The target is an ArnR1-like winged helix-turn-helix domain-containing protein from Thermoproteota.

Target sequence: MTRRKYRSQAGIILDILEALEREGPLPATRLMYHANLPYNRLKETLARMLEEGLVEETGEKRYAITQRGREALRVLRESRRILESLGYRL

Starting minibinder: QSPEDEAASKLAEALSEDQLDLFTDIFDRFFGGDLEELDDDDAEDARENFRDISRIFELAKKKKKAQ

Predicted structure:
């Protein structure tokens, strides 16, 4: 039986932050792959992540996770684990 | 004891006050206002889920302050 997938913005942000934590700074084209998003949608998400200080631009058109981004990743992982165990969807 | 109260208690135990604040900043920025581009049925479910999570984190912050 195939389960229908719904990916929230939390899932998208988690995918981006996990890729950056694992692989270091990445260009937007690589992040498109990890987030499974069209370029315009990815750039919109990255702009909001920049505004919130979760990522920063590097000098080679790459994005790097910040310390605030690492803490956000930790918080989102733990929150999702707890919320989903009680039937809520993050 | 409601599921919301149980979730809030677990979150207050697992996360610091600063971490709860960080979640709220992210949640309001990314989940509540910008991306309700779902069909009508999924959008209604998402809004209900968003309100539940918002209420849960408000409760968690309250519990954290009482510690």
């Amino acid at each position: 039986m195939t389960r229908r997938k719904y990916r929230s913005q939390a899932g998208i942000i988690l995918d981006i932050l996990e890729a950056l934590e694992r692989e270091g700074p990445l260009p937007a084209t690589r992040l498109m792959y990890h987030a499974n998003l069209p370029y315009n949608r990815l750039k919109e998400t990255l702009a909001r992540m920049l505004e919130e200080g979760l990522v920063e631009e590097t000098g080679e058109k790459r994005y790097a996770i910040t310390q605030r981004g690492r803490e956000a990743l930790r918080v989102l992982r733990e929150s999702r684990r707890i919320l989903e165990s009680l039937g809520y969807r993050l | 004891q409601s599921p919301e109260d149980e979730a809030a208690s677990k979150l207050a135990e697992a996360l610091s006050e600063d971490q709860l604040d960080l979640f709220t900043d992210i949640f309001d920025r990314f989940f509540g206002g910008d991306l309700e581009e779902l069909d009508d049925d999924d959008a209604e479910d998402a809004r209900e889920n968003f309100r539940d999570i918002s209420r849960i984190f408000e409760l968690a912050k309250k519990k954290k302050k009482a510690q």

All structures and changes in binding described here are computed predictions, not measurements.

## Trial 1

Problem: The starting design is the first parent. Its E6 touches target L86, F23 rests against target V75, L76, S79 and L90, and F57 grazes target S79 and L83. What is the predicted verdict on E6P+F23M+F57L?

Solution: Indifferent, with no real change expected, so the parent stays. P6 and L57 make little contact, but M23 keeps all four partners. A flexible hydrophobic chain can apparently stand in for the ring.

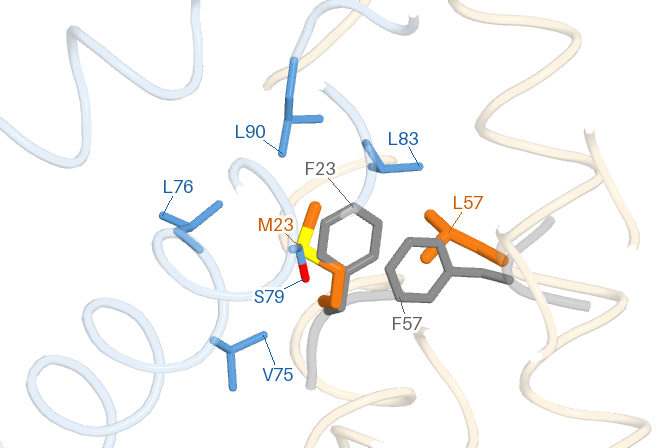
F23M and F57L near target V75, L76, S79, L83 and L90, with old side chains gray, new ones orange and target residues blue. Here and below, any dashes link polar atoms that lie close in one sampled model; the text goes by what most predictions agree on, which may be fewer bonds.

## Trial 2

Problem: In binder helix 2, F31 touches target Q9 and A10, and D34 pairs with target R48. In helix 3, N49 hydrogen-bonds to the target R89 backbone. What does F31H+D34E+N49R do to predicted affinity?

Solution: It raises it, and this variant becomes the parent. H31 loses contact, but the longer E34 reaches target S8 and Q9, hydrogen-bonding to the Q9 backbone. R49 lies along target R89 and bonds to the L90 backbone. The added reach may help, though no substitution is tested alone.

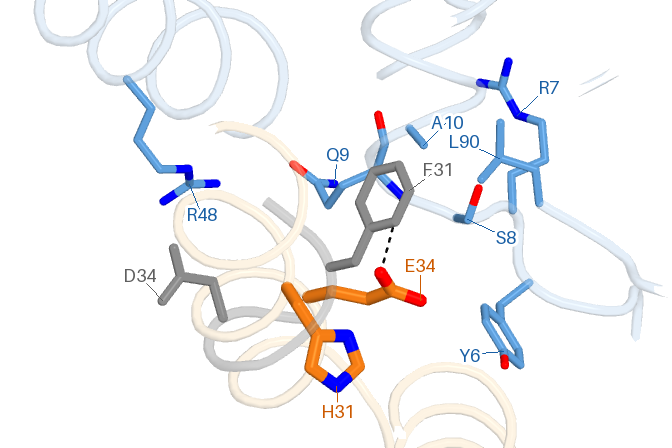
D34E and F31H near target Y6, S8, Q9, A10 and R48.

## Trial 3

Problem: Binder L15, in a loop, touches target E78. R29 forms salt bridges with target E51 and E52, and D42 with target R3. Is L15M+R29A+D42E expected to damage the interface?

Solution: No, predicted binding holds, and the parent is unchanged. M15 moves to target V75, E42 loses its bridge, and A29 touches target E52 while its backbone bonds to target R48. The lost bridges seem dispensable, perhaps because water competes for surface charges.

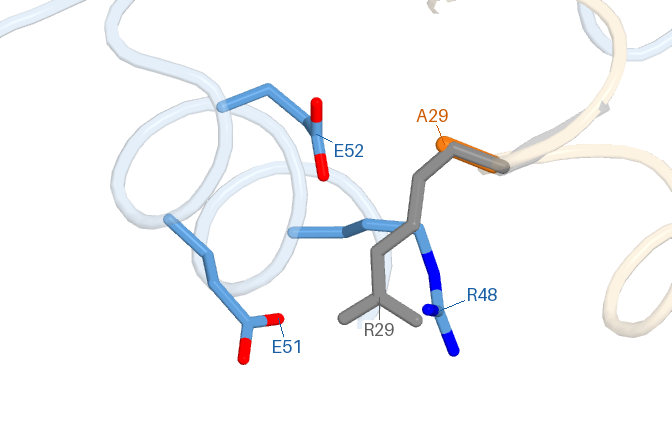
R29A beside target R48, E51 and E52.

## Trial 4

Problem: Binder Q19 hydrogen-bonds to target E71, and F30 nestles among target Q9, I13, R48, M49, E52 and L54. E34 and R49 bond to the target backbone. Does Q19E+F30A+E34D+R49I gain or lose modelled affinity?

Solution: Neither, so the parent stays. A30 keeps only target Q9, D34 loses contact, and I49 touches target Y6 and R89. New salt bridges, from E19 to target R74 and D45 to target R3, may compensate, but the contacts do not fully explain why losing the ring costs so little.

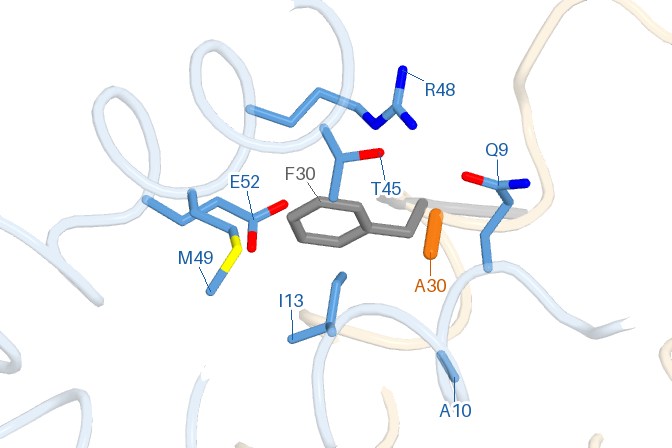
F30A facing target Q9, I13, R48, M49 and E52.

## Trial 5

Problem: Binder P3 touches target Y88, I26 meets target L54 and A72, D45 grazes target Y6, and I56 leans on target L83 and Y88. Is P3L+I26L+D45M+I56D predicted to bind more strongly?

Solution: No, it is predicted to be far weaker and is dropped. No reliable bound arrangement emerges. I56D is a plausible culprit, since it puts a charge against a hydrophobic patch.

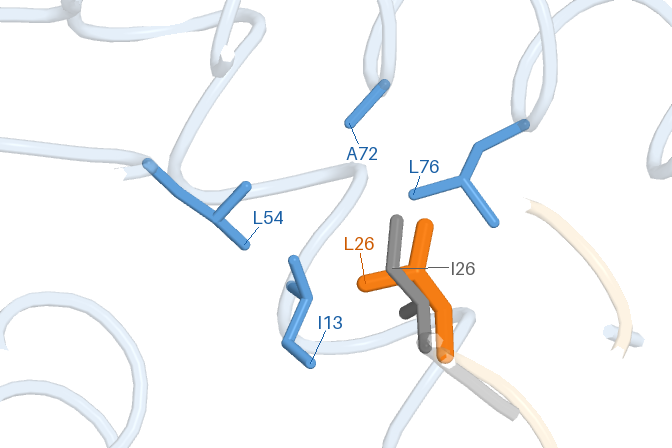
I26L near target I13, L54, A72 and L76.

## Trial 6

Problem: In the binder's loops, L15 touches target E78, L38 touches target Y6, and D39 has no lasting partner. R49 bonds to the target L90 backbone. Does L15N+L38I+D39E+R49L disrupt the modelled association?

Solution: Yes, severely, and the parent is kept. I38 retains target Y6 and E39 stays free, but N15 only brushes the target and L49 trades its bond for contact with target Y88. Binder P3 and E4 lose Y88, so the damage may extend to helix 1.

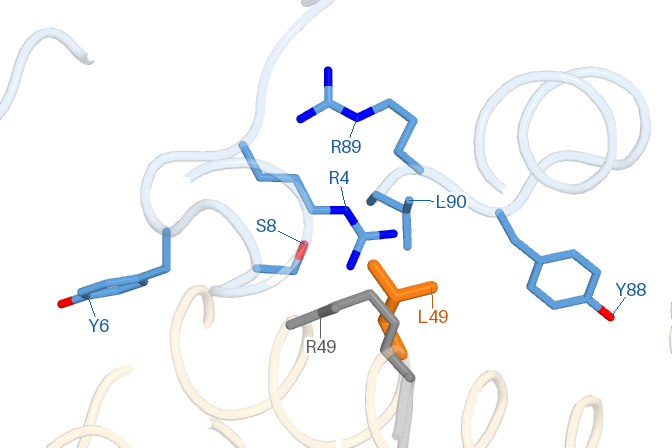
R49L near target Y6, Y88, R89 and L90.

## Trial 7

Problem: Binder F30 sits in the pocket by target I13 and M49, E34 bonds to target Q9, and E37 pairs with target R41. What is the predicted verdict on F30Y+E34S+E37A?

Solution: Unfavorable, with weaker binding expected, so it is set aside. Y30 bonds to the backbone of target R48 and M49 but loses target L54. S34 shifts to target Y6, and A37 touches nothing. The tyrosine hydroxyl may suit this partly hydrophobic pocket poorly.

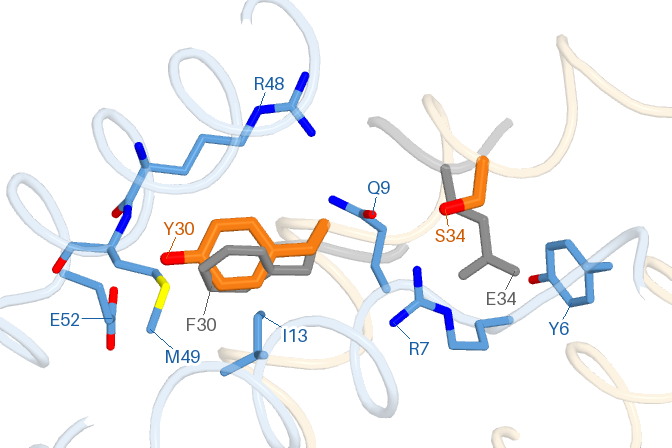
F30Y and E34S near target Y6, Q9, I13, R48 and M49.

## Trial 8

Problem: Binder Q19 bonds to target E71, F30 fills its pocket, E37 pairs with target R41, and F57 skims target S79 and L83. What does Q19L+F30D+E37A+F57D do to predicted affinity?

Solution: It lowers it sharply, and the parent stays. The model cannot place this variant with confidence. Burying D30 near target I13 and E52 would probably cost more than leaving a gap, as alanine did.

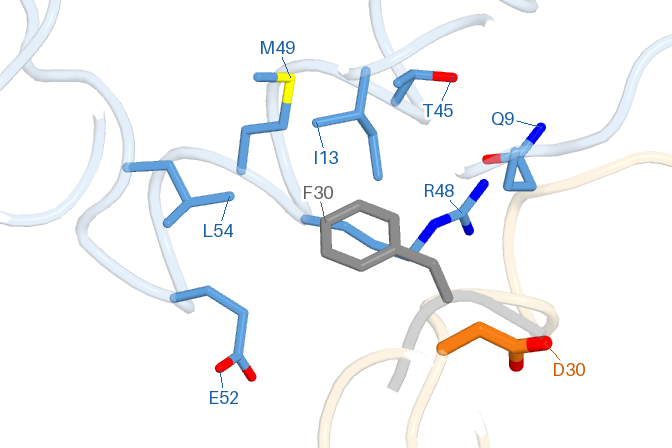
F30D near target I13, R48, M49, E52 and L54, with the variant overlaid on the parent's pose.

## Trial 9

Problem: Binder L11 in helix 1 touches target S79 and I82. L22 touches target E71 and A72, G33 grazes target R48, and R49 meets target R89 and L90. Is L11F+L22A+G33A+R49K expected to damage the interface?

Solution: Yes, predicted binding suffers badly, and the variant is discarded. F11 adds target L83 and A33 changes little, but A22 loses contact and K49 moves to target Y6. Binder Q19 also loses its bond to target E71, suggesting that the start of helix 2 loosens.

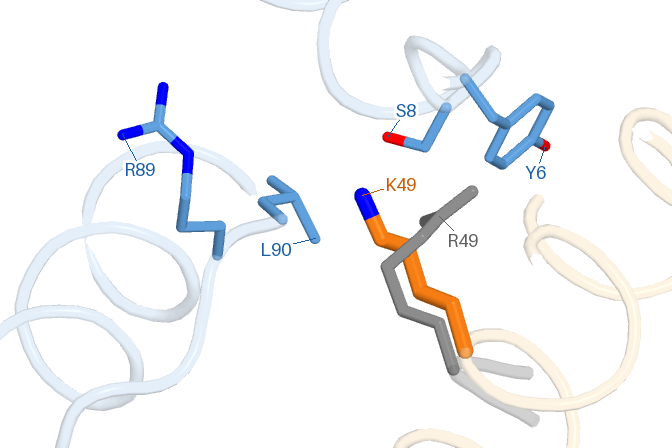
R49K near target Y6, S8, R89 and L90.

## Trial 10

Problem: Binder E6 touches target L86, R29 pairs with target E51 and E52, and D39 and D45 make little or no contact. Does E6I+R29A+D39S+D45E gain or lose modelled affinity?

Solution: Neither, and the parent is retained. I6 keeps target L86, S39 and E45 remain peripheral, and A29 again bonds to target R48 through its backbone. Once more, the arginine's salt bridges look optional.

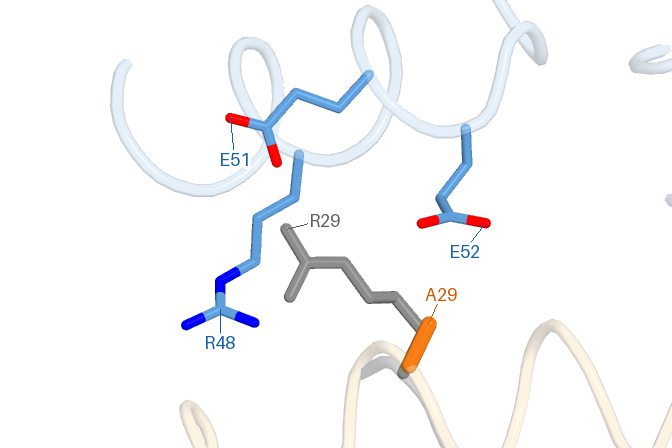
R29A with target R48, E51 and E52.

## Trial 11

Problem: Binder R29 pairs with target E51 and E52, L38 touches target Y6, and I56 covers target L83 and Y88. Is R29N+L38Y+I56E predicted to bind more strongly?

Solution: No, it is expected to be much weaker, so the parent stays. The binder shifts, with N29 bonding to target R48 and E52, Y38 moving to target K5, and E56 losing contact. Both acids tried at position 56 accompany large losses, suggesting that this patch needs a hydrophobic partner.

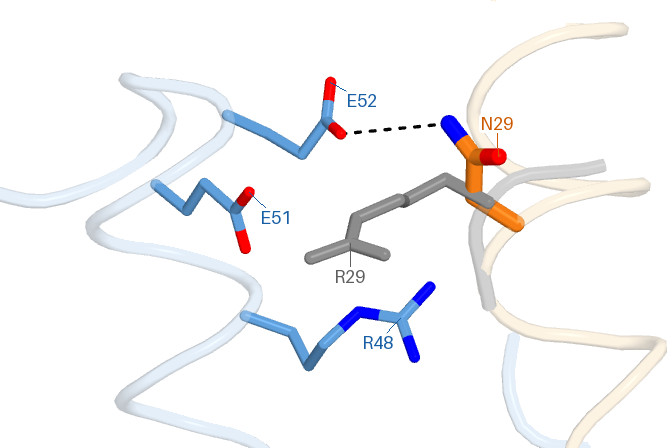
R29N beside target R48, E51 and E52.

## Trial 12

Problem: Binder R29 pairs with target E51 and E52, F30 occupies its pocket, G33 grazes target R48, and R49 bonds to target L90. Does R29Y+F30Y+G33R+R49K disrupt the modelled association?

Solution: Yes, it weakens it, and the variant is dropped. K49 keeps the bond, Y29 rests on target R48, and Y30 again loses target L54. R33 pairs with target E44 but sits close to target R48, where repulsion may offset the gain.

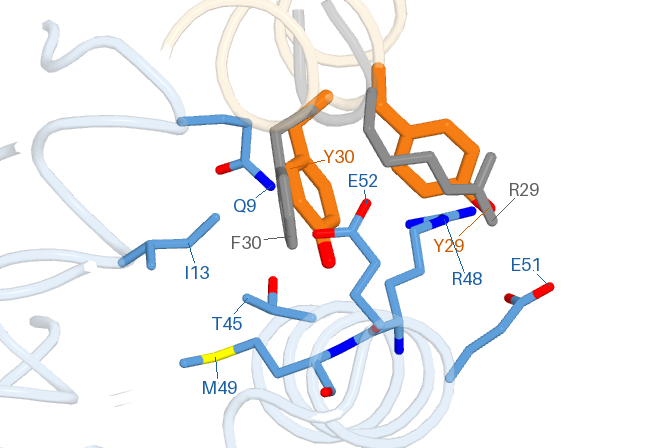
F30Y and R29Y near target I13, R48, M49, E51 and E52.

## Trial 13

Problem: Binder L11 touches target S79 and I82, A14 touches target E78, and F30 reaches target M49 and L54. What is the predicted verdict on L11I+A14L+F30H?

Solution: Unfavorable, with weaker binding expected, so the parent stays. I11 swaps target S79 for L83, and L14 adds target I82. H30 hydrogen-bonds to target E52 but gives up M49 and L54, probably a poor exchange for a polar ring.

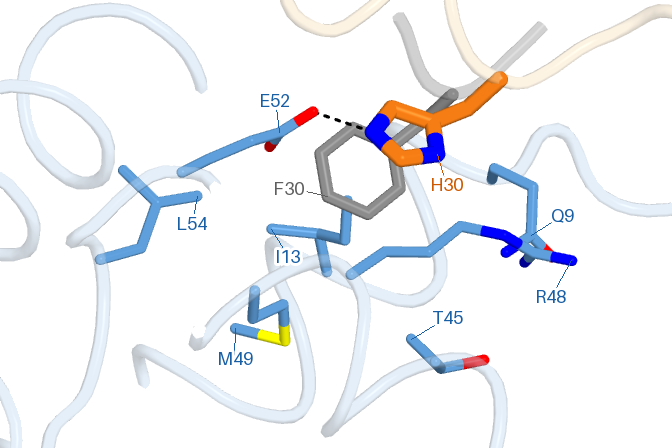
F30H among target Q9, I13, R48, M49, E52 and L54.

## Trial 14

Problem: Binder L11 and F23 lie along the target helix bearing V75, L76, S79 and I82. L38 touches target Y6, and R49 bonds to target L90. What does L11F+F23N+L38Y+R49I do to predicted affinity?

Solution: It lowers it greatly, and nothing is carried forward. The binder shifts, Y38 loses contact, F11 adds target L83, and I49 meets target Y88. N23 bonds to target S79 but abandons L76 and L90, hydrophobic contacts that methionine preserved and that probably matter more.

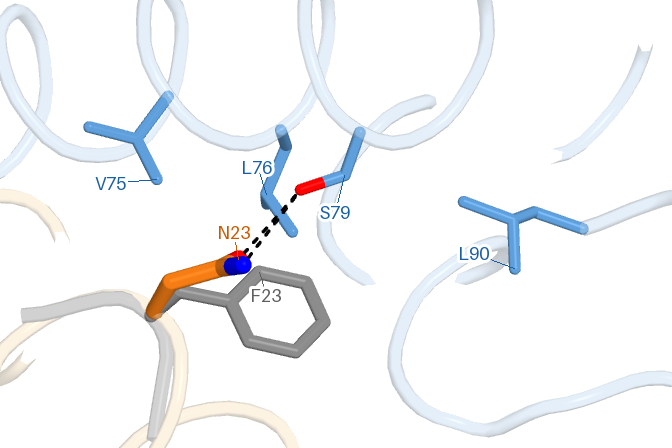
F23N near target V75, L76, S79 and L90.

## Trial 15

Problem: Binder L15 touches target E78, and R29 pairs with target E51 and E52. D25 and G33 only brush target R68 and R48, respectively. Is L15F+D25T+R29A+G33I expected to damage the interface?

Solution: No, predicted binding improves, and this variant becomes the parent. F15 spreads across target V75, E78 and S79, while I33 rests against target Q9, E44 and R48. T25 stays marginal and A29 behaves as before. The two larger hydrophobic side chains plausibly help by covering more surface, including the nonpolar stems of charged residues, though neither is isolated.

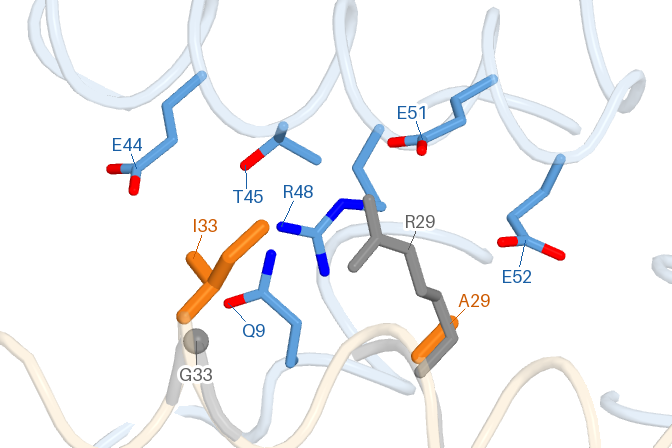
R29A and G33I near target Q9, E44, R48, E51 and E52.

## Trial 16

Problem: In binder helix 2, F23 covers target V75, L76, S79 and L90, and F30 fills its pocket. T25 grazes target E52 and R68, and F27 grazes target L90. Does F23H+T25Y+F27I+F30Q gain or lose modelled affinity?

Solution: It loses a great deal, so the parent stays. H23 and Y25 gain hydrogen bonds to target S79 and E52, and I27 stays marginal, but Q30 keeps only target Q9. Making both central phenylalanines polar likely costs more than those bonds return.

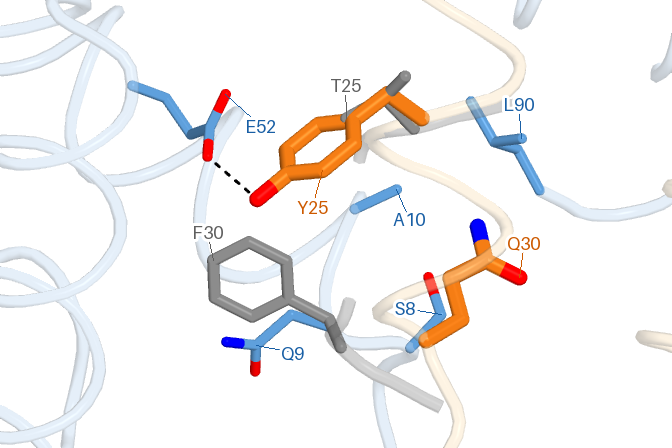
F30Q and T25Y near target Q9, A10 and E52, with the parent overlaid on the new pose.

## Trial 17

Problem: Binder F23 reaches target S79 and L90, E37 touches target R41, I53 meets target L83 and L90, and F57 barely reaches the target. Is F23T+E37Y+I53Y+F57T predicted to bind more strongly?

Solution: No, it is predicted to be weaker and is set aside. Y37 adds a bond to target E44, Y53 keeps both partners, and T57 makes no contact. T23 retains only target V75 and L76, and seems too small to cover this patch.

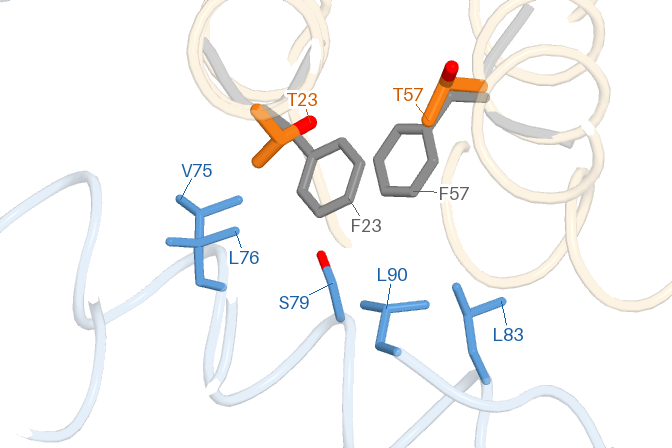
F23T and F57T near target V75, L76, S79, L83 and L90.

## Trial 18

Problem: Binder P3 touches target Y88, K10 lies on target I82 and L86, and Q19 bonds to target E71. Does P3L+K10R+Q19R disrupt the modelled association?

Solution: No, it is essentially unaffected, and the parent stays. L3 keeps target Y88, R10 adds a bond to target S85, and R19 loses its bond but still touches target V75. These positions appear tolerant when their packing survives.

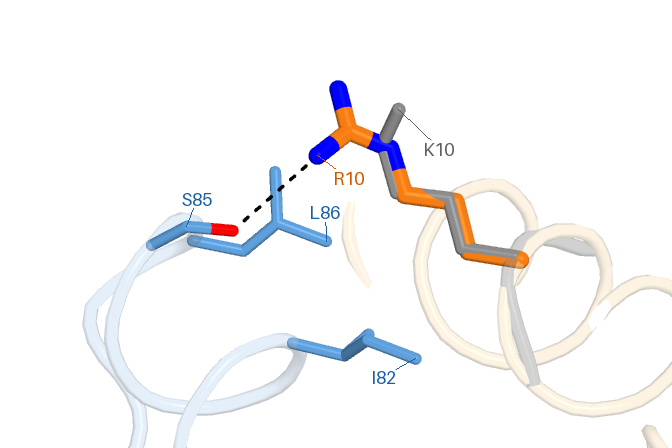
K10R beside target I82, S85 and L86.

## Trial 19

Problem: Binder E6 touches target L86, F15 spans target V75, E78 and S79, F30 fills its pocket, and R49 bonds to target Y6 and L90. What is the predicted verdict on E6Q+F15L+F30Y+R49L?

Solution: Strongly unfavorable, with much weaker binding expected, so the parent is kept. Q6 retains target L86, but L15 keeps only target E78, Y30 again misses target L54, and L49 loses both bonds and moves to target S8. These losses probably add up.

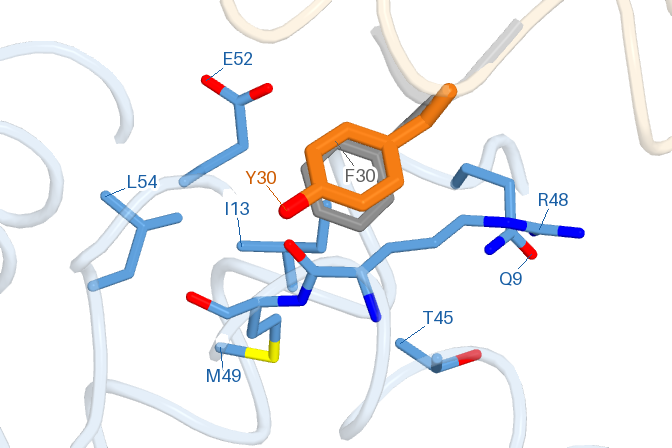
F30Y among target Q9, I13, R48, M49, E52 and L54.

## What the target wants

The best design comes from trial 15 and carries L15F+D25T+R29A+F31H+G33I+D34E+N49R. It is predicted to bind better than the start, with a confidently modelled interface.

Final sequence: QSPEDEAASKLAEAFSEDQLDLFTTIFDAFHGIELEELDDDDAEDARERFRDISRIFELAKKKKKAQ

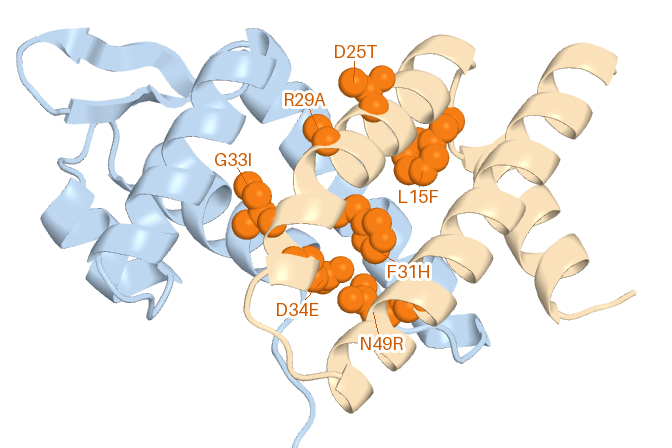
The final complex, with the target pale blue, the binder pale orange and the substituted side chains as orange spheres.

The predictions favor a hydrophobic face centered on binder helix 2, although every trial combines substitutions, so individual roles are inferred. Position 23 suits phenylalanine or methionine against target V75, L76 and L90, with L22 and I26 alongside on target A72. Position 30 suits phenylalanine near target I13, M49 and L54, though alanine is tolerated in one combination. F15 and I33 extend this face, and I53 and I56 cover target L83, L90 and Y88 from helix 3.

Around it, the predictions favor long polar side chains that reach the target backbone, namely E34 at target Q9 and R49 at target L90, though one variant does without both. Binder positions 3, 6, 10 and 19 accept some variety, and position 29 can do without its salt bridges.

The predictions argue against polar residues at binder positions 23 and 30, including tyrosine at 30, and against acids at 56. On this target, a new hydrogen bond seldom appears to repay lost hydrophobic contact.